# A minibinder for a bacterial VanZ-like protein

The target is a VanZ-like domain-containing protein from bacteria.

Target sequence: MNLPRNRFILLSALWFAGSIYSLLFKAAETAPPPFPHFDKVAHLALFFAQIWLLTKAFRTDNRPIPYRSLMVFALCFALFSECAQAWFTATRTGSLGDVLADLTGAALALFTARAACRPD

Starting binder sequence: SEFLKKTIKMLKKNLKMAEEMLAEEEEKLENGENPHDTSGNIIVISMVIAPLRFTIADLEAELAAQ

Co-folded model of the target and the binder:
């Protein structure tokens, strides 16, 4: 996949790095979550922002949004992150619910980006 | 300490870029340009800005403690 060169791709890269840190390396999560289901909301938000920024990177350069490639990226990252979390932490296990939240966020970002592009 | 200063400088540059992007999107929204797309951009750019500011403040506090 040939990536665009603009400010949205830079933000996307920054967000991706922060996502890796939050999902994989913040294993010492000793504070309780601020509310129930925070982990599901966090997963959804991380993936929504990631895919949204990528869609805008392509649109800003007047390129078509590669929906299939972005969804494949989202799926691969979701599965990798769940496997890595299960592998690297004794206190954090992978869960199907987390993958579903991840994919829901990604799908919402792709759906809303496609809807924003469609003329009536 | 040079690494910390360099990292803070890099993050501040990215923060300035993100704040400029946010201001541009807010102006587009006021003009009514692509309101759904612009609203999504504002939300997501704001989601990037907040933790970036937080991280810079933490690193500056760490630098001052040295």
């Amino acid at each position: 996949m040939n990536l665009p060169r603009n400010r949205f791709i830079l933000l996307s890269a920054l967000w991706f790095a922060g996502s890796i840190y939050s999902l994989l390396f913040k294993a010492a999560e000793t504070a309780p979550p601020p509310f129930p289901h925070f982990d599901k909301v966090a997963h959804l938000a991380l993936f929504f922002a990631q895919i949204w920024l990528l869609t805008k990177a392509f649109r800003t350069d007047n390129r078509p949004i590669p929906y299939r490639s972005l969804m494949v990226f989202a799926l691969c990252f979701a599965l990798f992150s769940e496997c890595a979390q299960a592998w690297f932490t004794a206190t954090r296990t992978g869960s199907l619910g987390d993958v579903l939240a991840d994919l829901t966020g990604a799908a919402l970002a792709l759906f809303t980006a496609r809807a924003a592009c469609r003329p009536d | 300490s040079e690494f910390l200063k360099k990292t803070i400088k890099m993050l501040k540059k990215n923060l300035k870029m993100a704040e400029e992007m946010l201001a541009e999107e807010e102006e587009k929204l006021e003009n009514g340009e692509n309101p759904h797309d612009t609203s999504g951009n504002i939300i997501v750019i704001s989601m990037v800005i907040a933790p970036l500011r937080f991280t810079i403040a933490d690193l500056e506090a760490e630098l001052a403690a040295q």

Every structure here is a computed model of target and binder together, and every outcome is a prediction rather than a measurement.

## Around the target's F8, W15 and W52

The starting binder is the first template, meaning the best design so far, on which swaps are made and judged. Its M21, in helix 1, rests against target R7, F8 and L11, while its P51, in helix 2, grazes target W15. Is M21W with P51Y a gain or a loss for binding, in your view?

Seemingly a loss, by prediction, so the template stays. The model finds no reliable placement for this design, leaving no contacts to explain the result. Either large ring might crowd the interface.

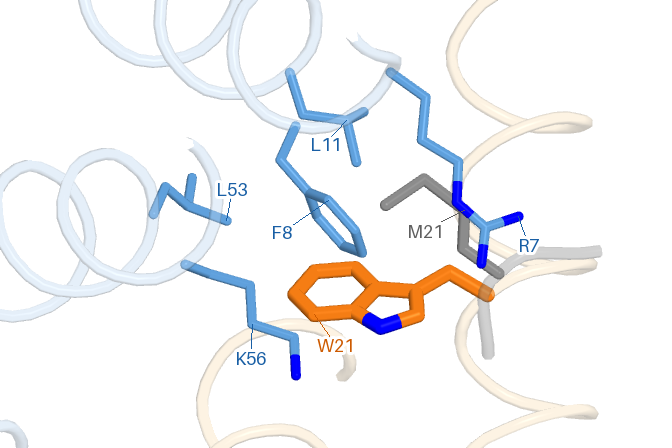
Binder swap M21W near target R7, F8 and L11, with the old side chain gray, the new one orange and target residues blue. These views use one predicted model apiece and draw its polar contacts as dashes; the description keeps to bonds found in a majority of the models.

Binder P51 still only brushes target W15. Does P51Q strengthen the binder's hold on the target?

Yes, predicted binding strengthens, and this design becomes the template. Q51 lies against target W15 and G18. Elsewhere, binder M47 reaches target A49, and binder D58 forms a salt bridge with target K26. Glutamine probably helps by reaching further and by restoring a helical backbone hydrogen bond that proline cannot donate.

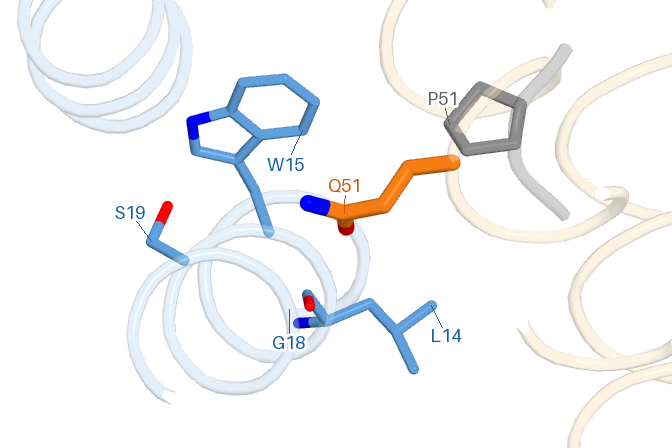
Binder swap P51Q beside target L14, W15, G18 and S19.

Binder G40 makes only glancing contact with target W52. Does G40V make the association less stable?

No, the modeled association becomes more stable, and V40 is carried forward. It nestles against target F48 and W52, while binder D37 gains contact with target W52 and A116. Valine likely fills a space beside the aromatic rings that glycine leaves empty.

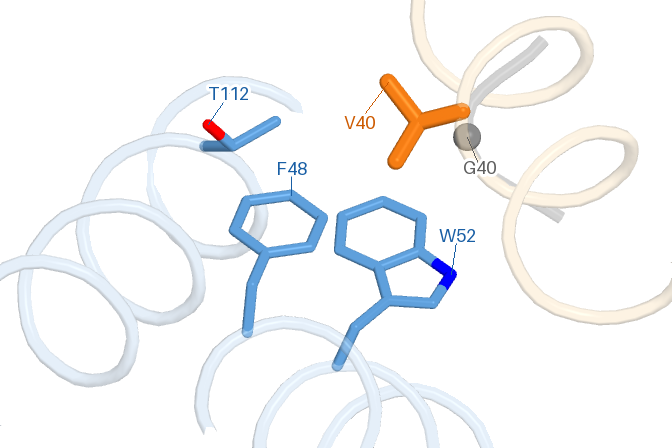
Binder swap G40V with target F48, W52 and T112.

## Along the binder's first helix

Binder K9 has no lasting contact with the target, and binder N14 touches target L14. Would you call K9R with N14D a gain or a loss?

Seemingly neither: the prediction is a wash, and the template stands. R9 finds no partner, and D14 still meets target L14, perhaps because aspartate is about the size of asparagine.

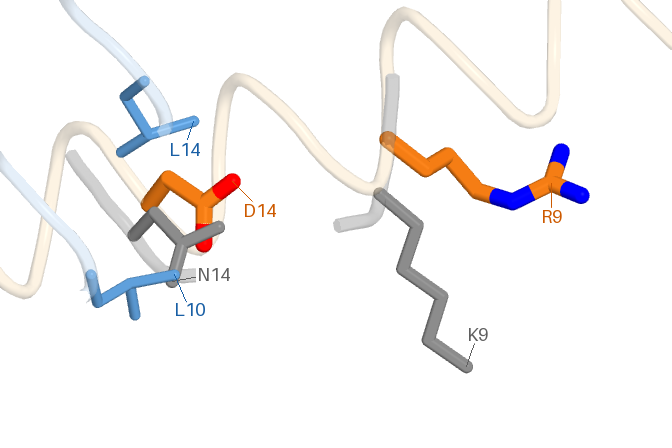
Binder swaps N14D and K9R, shown with target L10 and L14.

Binder K6 also lacks a regular partner on the target. Does K6S tighten the hold?

No, predicted binding stays roughly where it was, and the swap is not kept. S6 remains out of contact too, which probably explains the indifference. Binder L52 loses touch with target L14 at no evident cost.

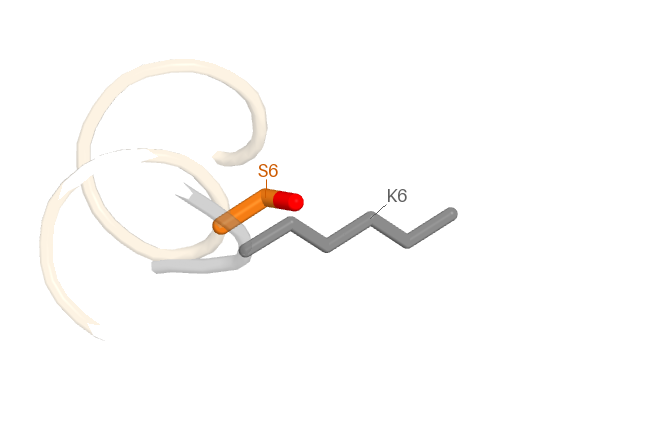
Binder swap K6S, with no target residue near enough to draw.

## Along the binder's second helix

Binder S39 and T55 do not consistently reach the target, whereas binder N41 touches target F8 and K56 and hydrogen-bonds to W52. Do S39A, N41D and T55I together destabilize the association?

No, it is predicted to become more stable, and all three enter the template. D41 keeps the hydrogen bond and adds a salt bridge to target K56, though it leaves F8. I55 meets target Y21, which also gains a hydrogen bond from binder D58, while A39 stays unengaged. Charge pairing and added hydrophobic contact are both plausible causes, but this design cannot separate them.

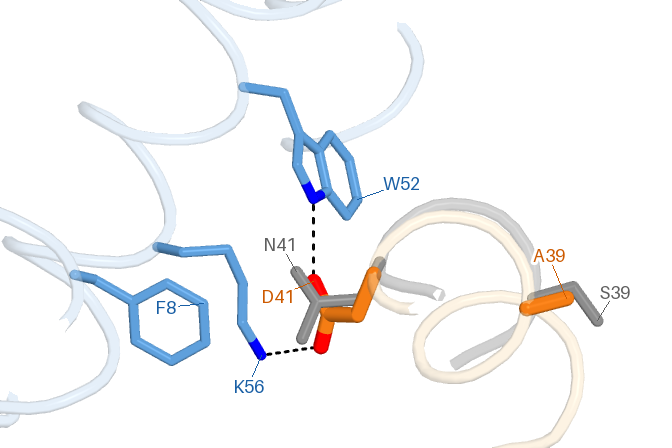
Binder swaps N41D and S39A, shown with target F8, W52 and K56.

Binder M47 sits against target W15 and A45. Is M47Y a gain or a loss?

A predicted loss, so M47 stays. Y47 touches the same residues, while binder F54 loses contact with target K26. The local contacts do not explain the drop, though a rigid ring may fit less comfortably than flexible methionine.

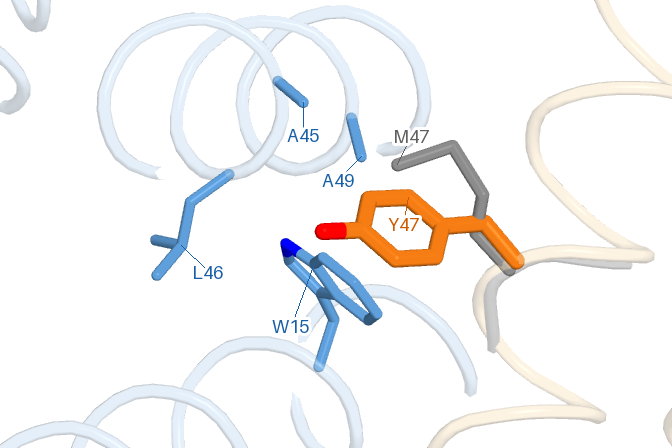
Binder swap M47Y among target W15, A45, L46 and A49.

## Beside the target's K26

In the template, binder F54 leans on K26, in a target loop. Does F54S strengthen binding?

No, computed binding is about the same, and the template is unchanged. S54 hardly reaches the lysine, suggesting that the ring's contact there contributes little.

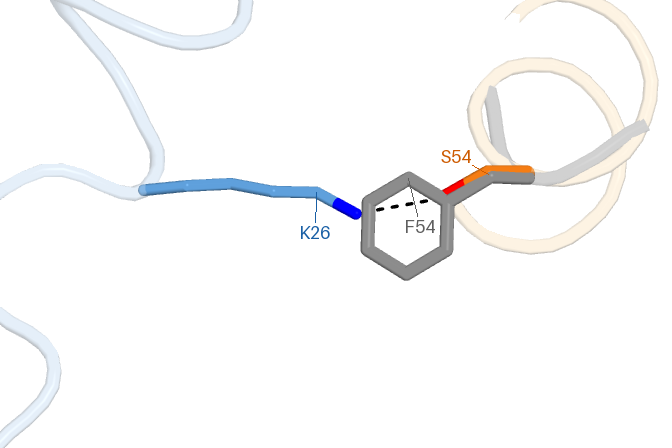
Binder swap F54S next to target K26.

Binder K5 and K13 have no persistent target contacts, and binder F54 again starts against target K26. Does combining K5R, K13R and F54S make the association less stable?

No, predicted stability is about the same, and none is kept. Neither arginine engages the target, and S54 only skims target K26. Exchanging one positive side chain for another away from the interface would be expected to matter little.

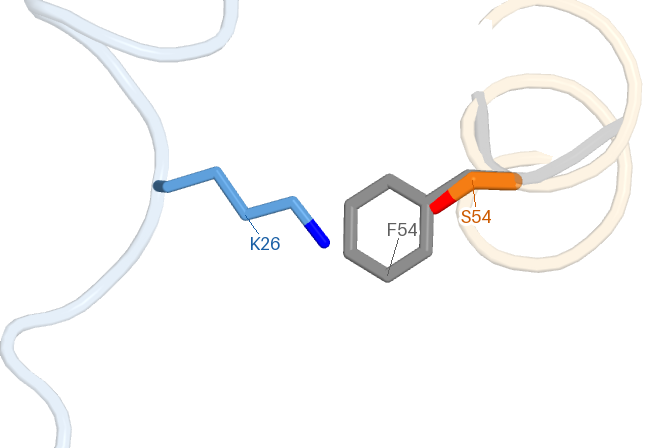
Target K26 and the binder's F54S swap.

## Facing the target's helices

Binder D41 hydrogen-bonds to target W52 and lies against target K56, forming a salt bridge. Would you judge D41K a gain or a loss?

Seemingly a large loss in predicted binding, so D41 stays. The model cannot settle on a bound arrangement. A likely reason is that the swap replaces attraction to target K56 with repulsion, while also putting a longer side chain beside W52.

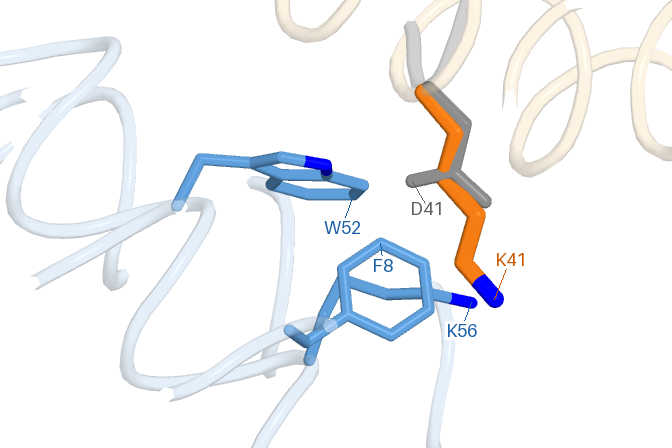
Binder swap D41K laid onto the earlier design's pose, near target F8, W52 and K56.

Binder M17 touches target R7, L10 and L11; binder V44 sits among target F48, A49, W52 and L53; and binder V48 meets target W15. Do M17V, V44F and V48I improve the hold?

No, predicted binding gets far weaker, and the design is dropped. No dependable complex emerges. Forcing phenylalanine into the enclosed space around V44 is a reasonable suspect, but the other swaps could contribute.

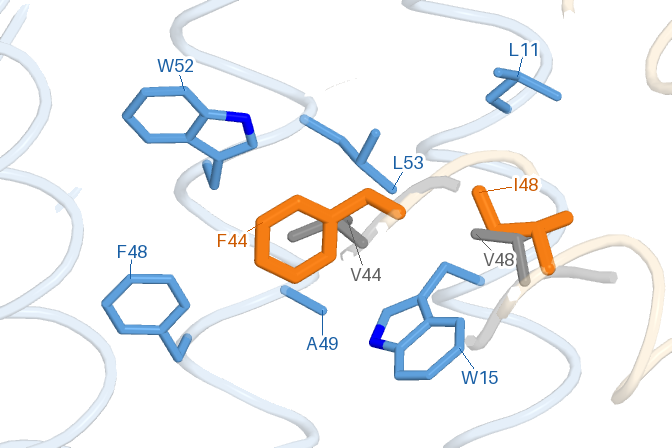
Binder swaps V44F and V48I with target L11, W15, F48, A49, W52 and L53.

Binder D37 touches target W52 and forms salt bridges with target K56 and R59, while binder V48 rests on target W15. Do D37Y and V48Y make the association less stable?

Yes, far less stable in the prediction, and the template stands. Y37 lies against target W52, K56, R59 and A116 without the salt bridges, and Y48 spreads over target L11, L14 and W15. Binder E25 pairs with target K56, but binder K28 brings a like charge near it, and binder L52 leaves target L14. The bulky rings may shift the binder into a poorer fit despite their wider reach.

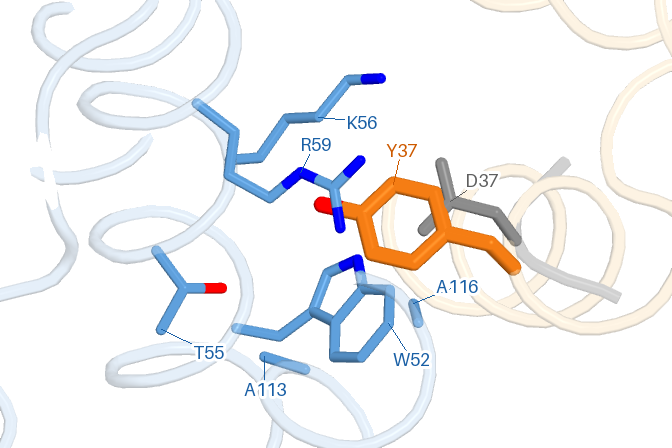
Binder swap D37Y near target W52, K56, R59 and A116.

The template retains D37, beside target W52 and paired with K56 and R59, and its F54 still meets target K26. Is D37I with F54D a gain or a loss?

Seemingly neither, as predicted binding holds level, and neither is kept. I37 touches target W52 and A116 but gives up the salt bridges, while D54 forms one with target K26. Binder Q51 gains a hydrogen bond to the backbone of target G18, and binder L52 parts from target L14. Gains may offset losses, or the charge at binder position 37 may be dispensable.

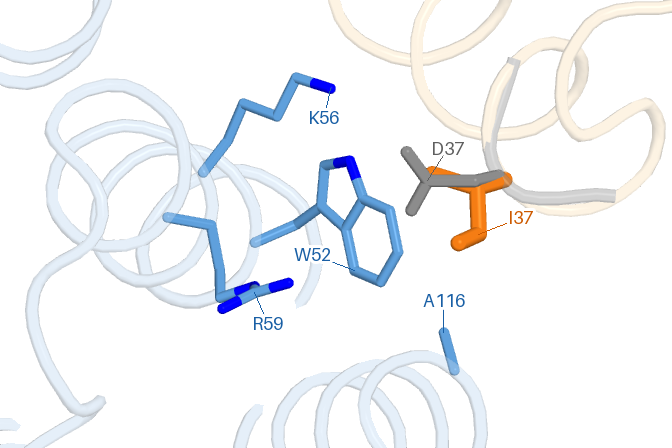
Binder swap D37I with target W52, K56, R59 and A116.

Binder M47 spans target W15 and A45. Does M47A strengthen the hold?

No, modeled binding stays roughly level, and M47 remains. A47 keeps contact with target W15 but not A45. Since alanine is tolerated and tyrosine is not, avoiding crowding here seems more important than filling space.

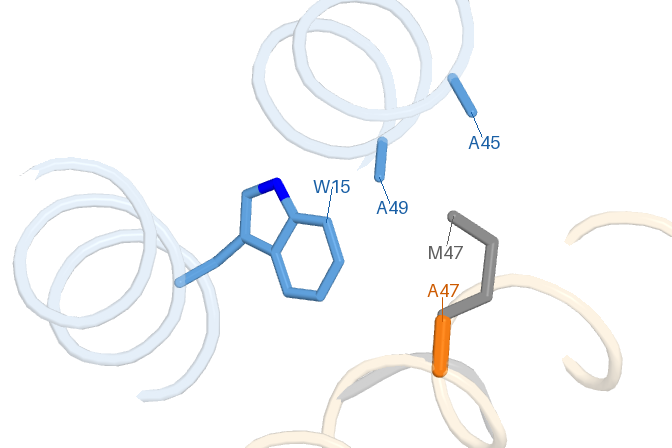
Binder swap M47A beside target W15, A45 and A49.

Binder M21 contacts target R7, F8 and L11; binder V40 contacts target F48 and W52; and binder D41 makes polar links to target W52 and K56. Do M21F, V40I and D41V destabilize the association?

Yes, it is predicted to be less stable, so none is adopted. F21 and I40 keep their predecessors' partners. V41 touches target F8, W52 and K56 but has no hydrogen bond or salt bridge. Binder I55 gains target G18, while binder D37 and V44 lose target W52 and F48, respectively. Losing D41's polar links may be the cause, though the swaps are not separated.

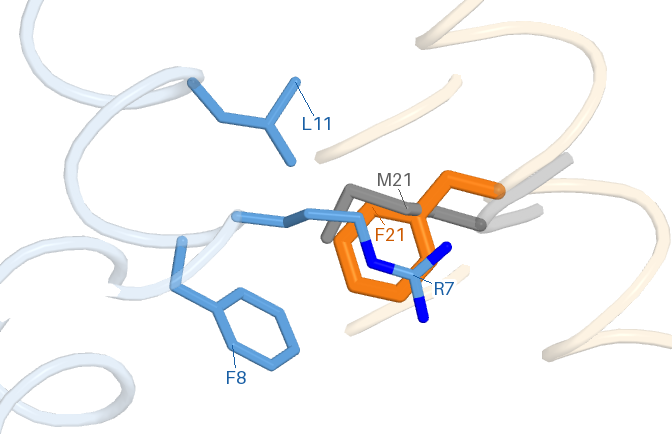
Binder swap M21F against target R7, F8 and L11.

Binder D41 still bonds with target W52 and K56, and binder Q51 lies along target W15 and G18. Do you expect a gain or a loss from D41F with Q51I?

A large predicted loss, and the template stays. With no trustworthy placement, there are no new contacts to read. Removing the aspartate fits the earlier setbacks at that position, but branched isoleucine might also sit poorly near target G18.

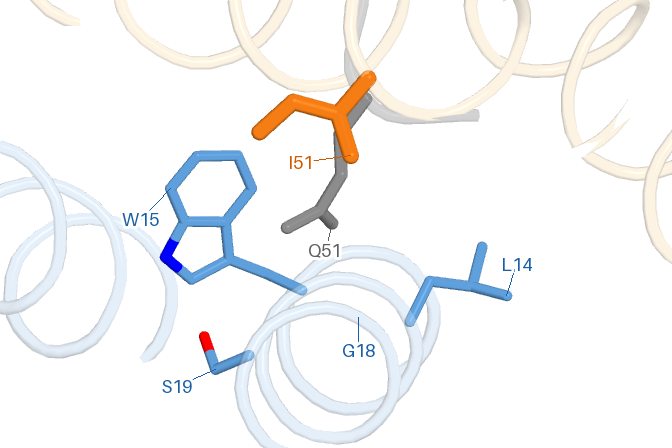
Binder swap Q51I laid onto the earlier design's pose, with target L14, W15, G18 and S19.

## Near the target's T112

Binder E2 has no consistent target partner, and binder H36 just brushes target T112. Do E2H and H36L strengthen the binder's hold?

Yes, predicted binding strengthens, and both join the template. L36 settles against target T112, A115 and A116, while H2 stays unengaged. Binder D41 picks up target F8, and binder D37 loses target W52. Leucine plausibly suits this small, largely nonpolar patch, although neither swap is tested alone.

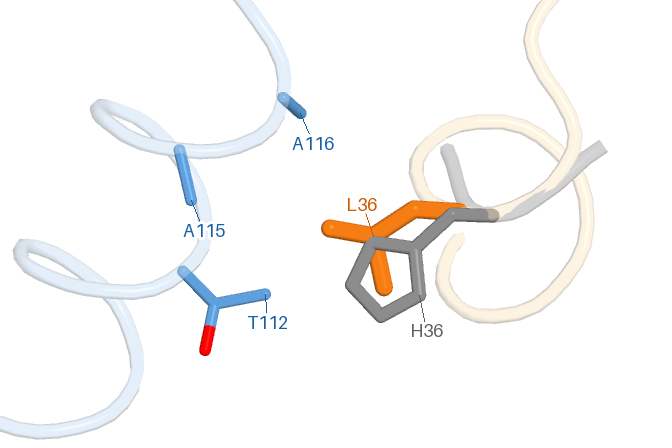
Binder swap H36L beside target T112, A115 and A116.

## Around the target's L11, L14 and W15

Binder V48 touches target W15. Does V48L make the association less stable?

No, computed stability is about the same, and V48 stays. L48 reaches target L11 as well as W15 without apparent benefit. The site seems to accept a modestly larger aliphatic side chain without needing one.

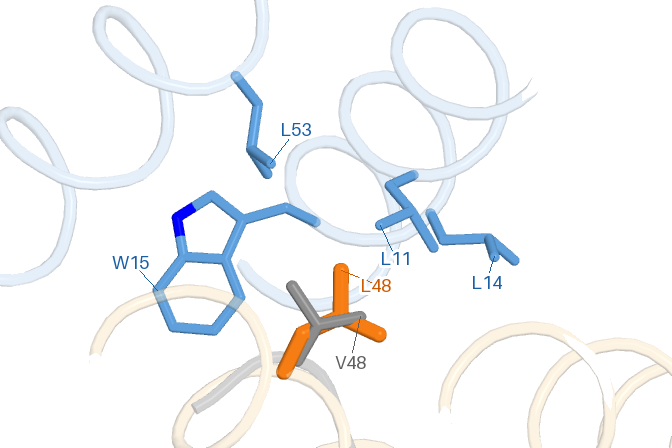
Binder swap V48L among target L11, L14, W15 and L53.

Binder N14 rests against target L14. Is N14D on its own a gain or a loss?

Seemingly a wash, by prediction, so the template is unchanged. D14 keeps the same contact, suggesting that the site is indifferent to the added charge.

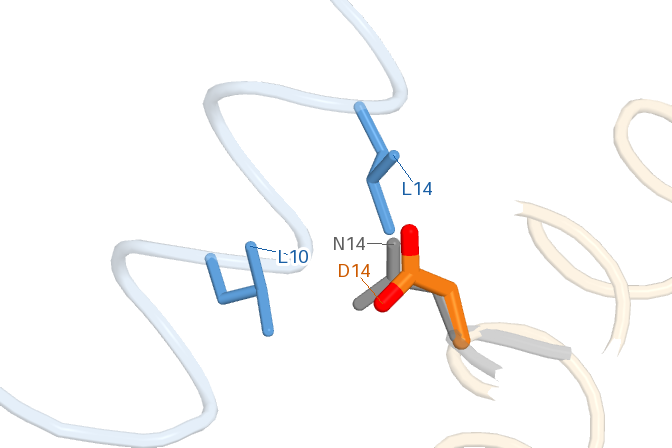
Binder swap N14D near target L10 and L14.

## The whole interface

The best design overall carries E2H, H36L, S39A, G40V, N41D, P51Q and T55I. It is predicted to bind far better than the starting binder, and its interface is modeled with confidence.

Final binder sequence: SHFLKKTIKMLKKNLKMAEEMLAEEEEKLENGENPLDTAVDIIVISMVIAQLRFIIADLEAELAAQ

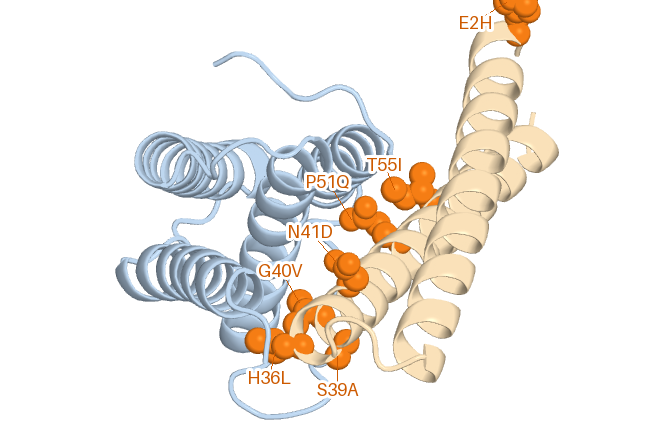
The final complex, with the target pale blue, the binder pale orange and side chains that differ from the start as orange spheres.

The predictions favor a largely hydrophobic face on binder helix 2, with side chains of moderate size. Binder V40, an improvement on its own, sits with V44 against target F48 and W52. Near target W15, binder position 47 accepts methionine or alanine, 48 accepts valine or leucine, and 51 prefers glutamine to proline. Binder L36 and I55 extend this face toward target A115 and Y21, though each arrives alongside other swaps. On helix 1, binder M17 and M21 cover the area around target L11, and binder E24 pairs with target R7.

The models also favor acidic side chains opposite the target's positive ones, most clearly binder D41 beside target K56 and W52. Binder D37 pairs with target K56 and R59 but appears more replaceable, and binder D58 links to target Y21 and K26. The swaps tried at binder positions 5, 6, 9, 13 and 14 matter little, as does F54S.

The predictions argue against lysine at binder position 41 and tyrosine at 47. Designs with new aromatic rings at 21, 37, 41, 44, 48 or 51 also fare worse, though always with several swaps at once. Overall, they favor keeping the aspartate at 41 and filling gaps with modest side chains over adding bulk where the surfaces already meet.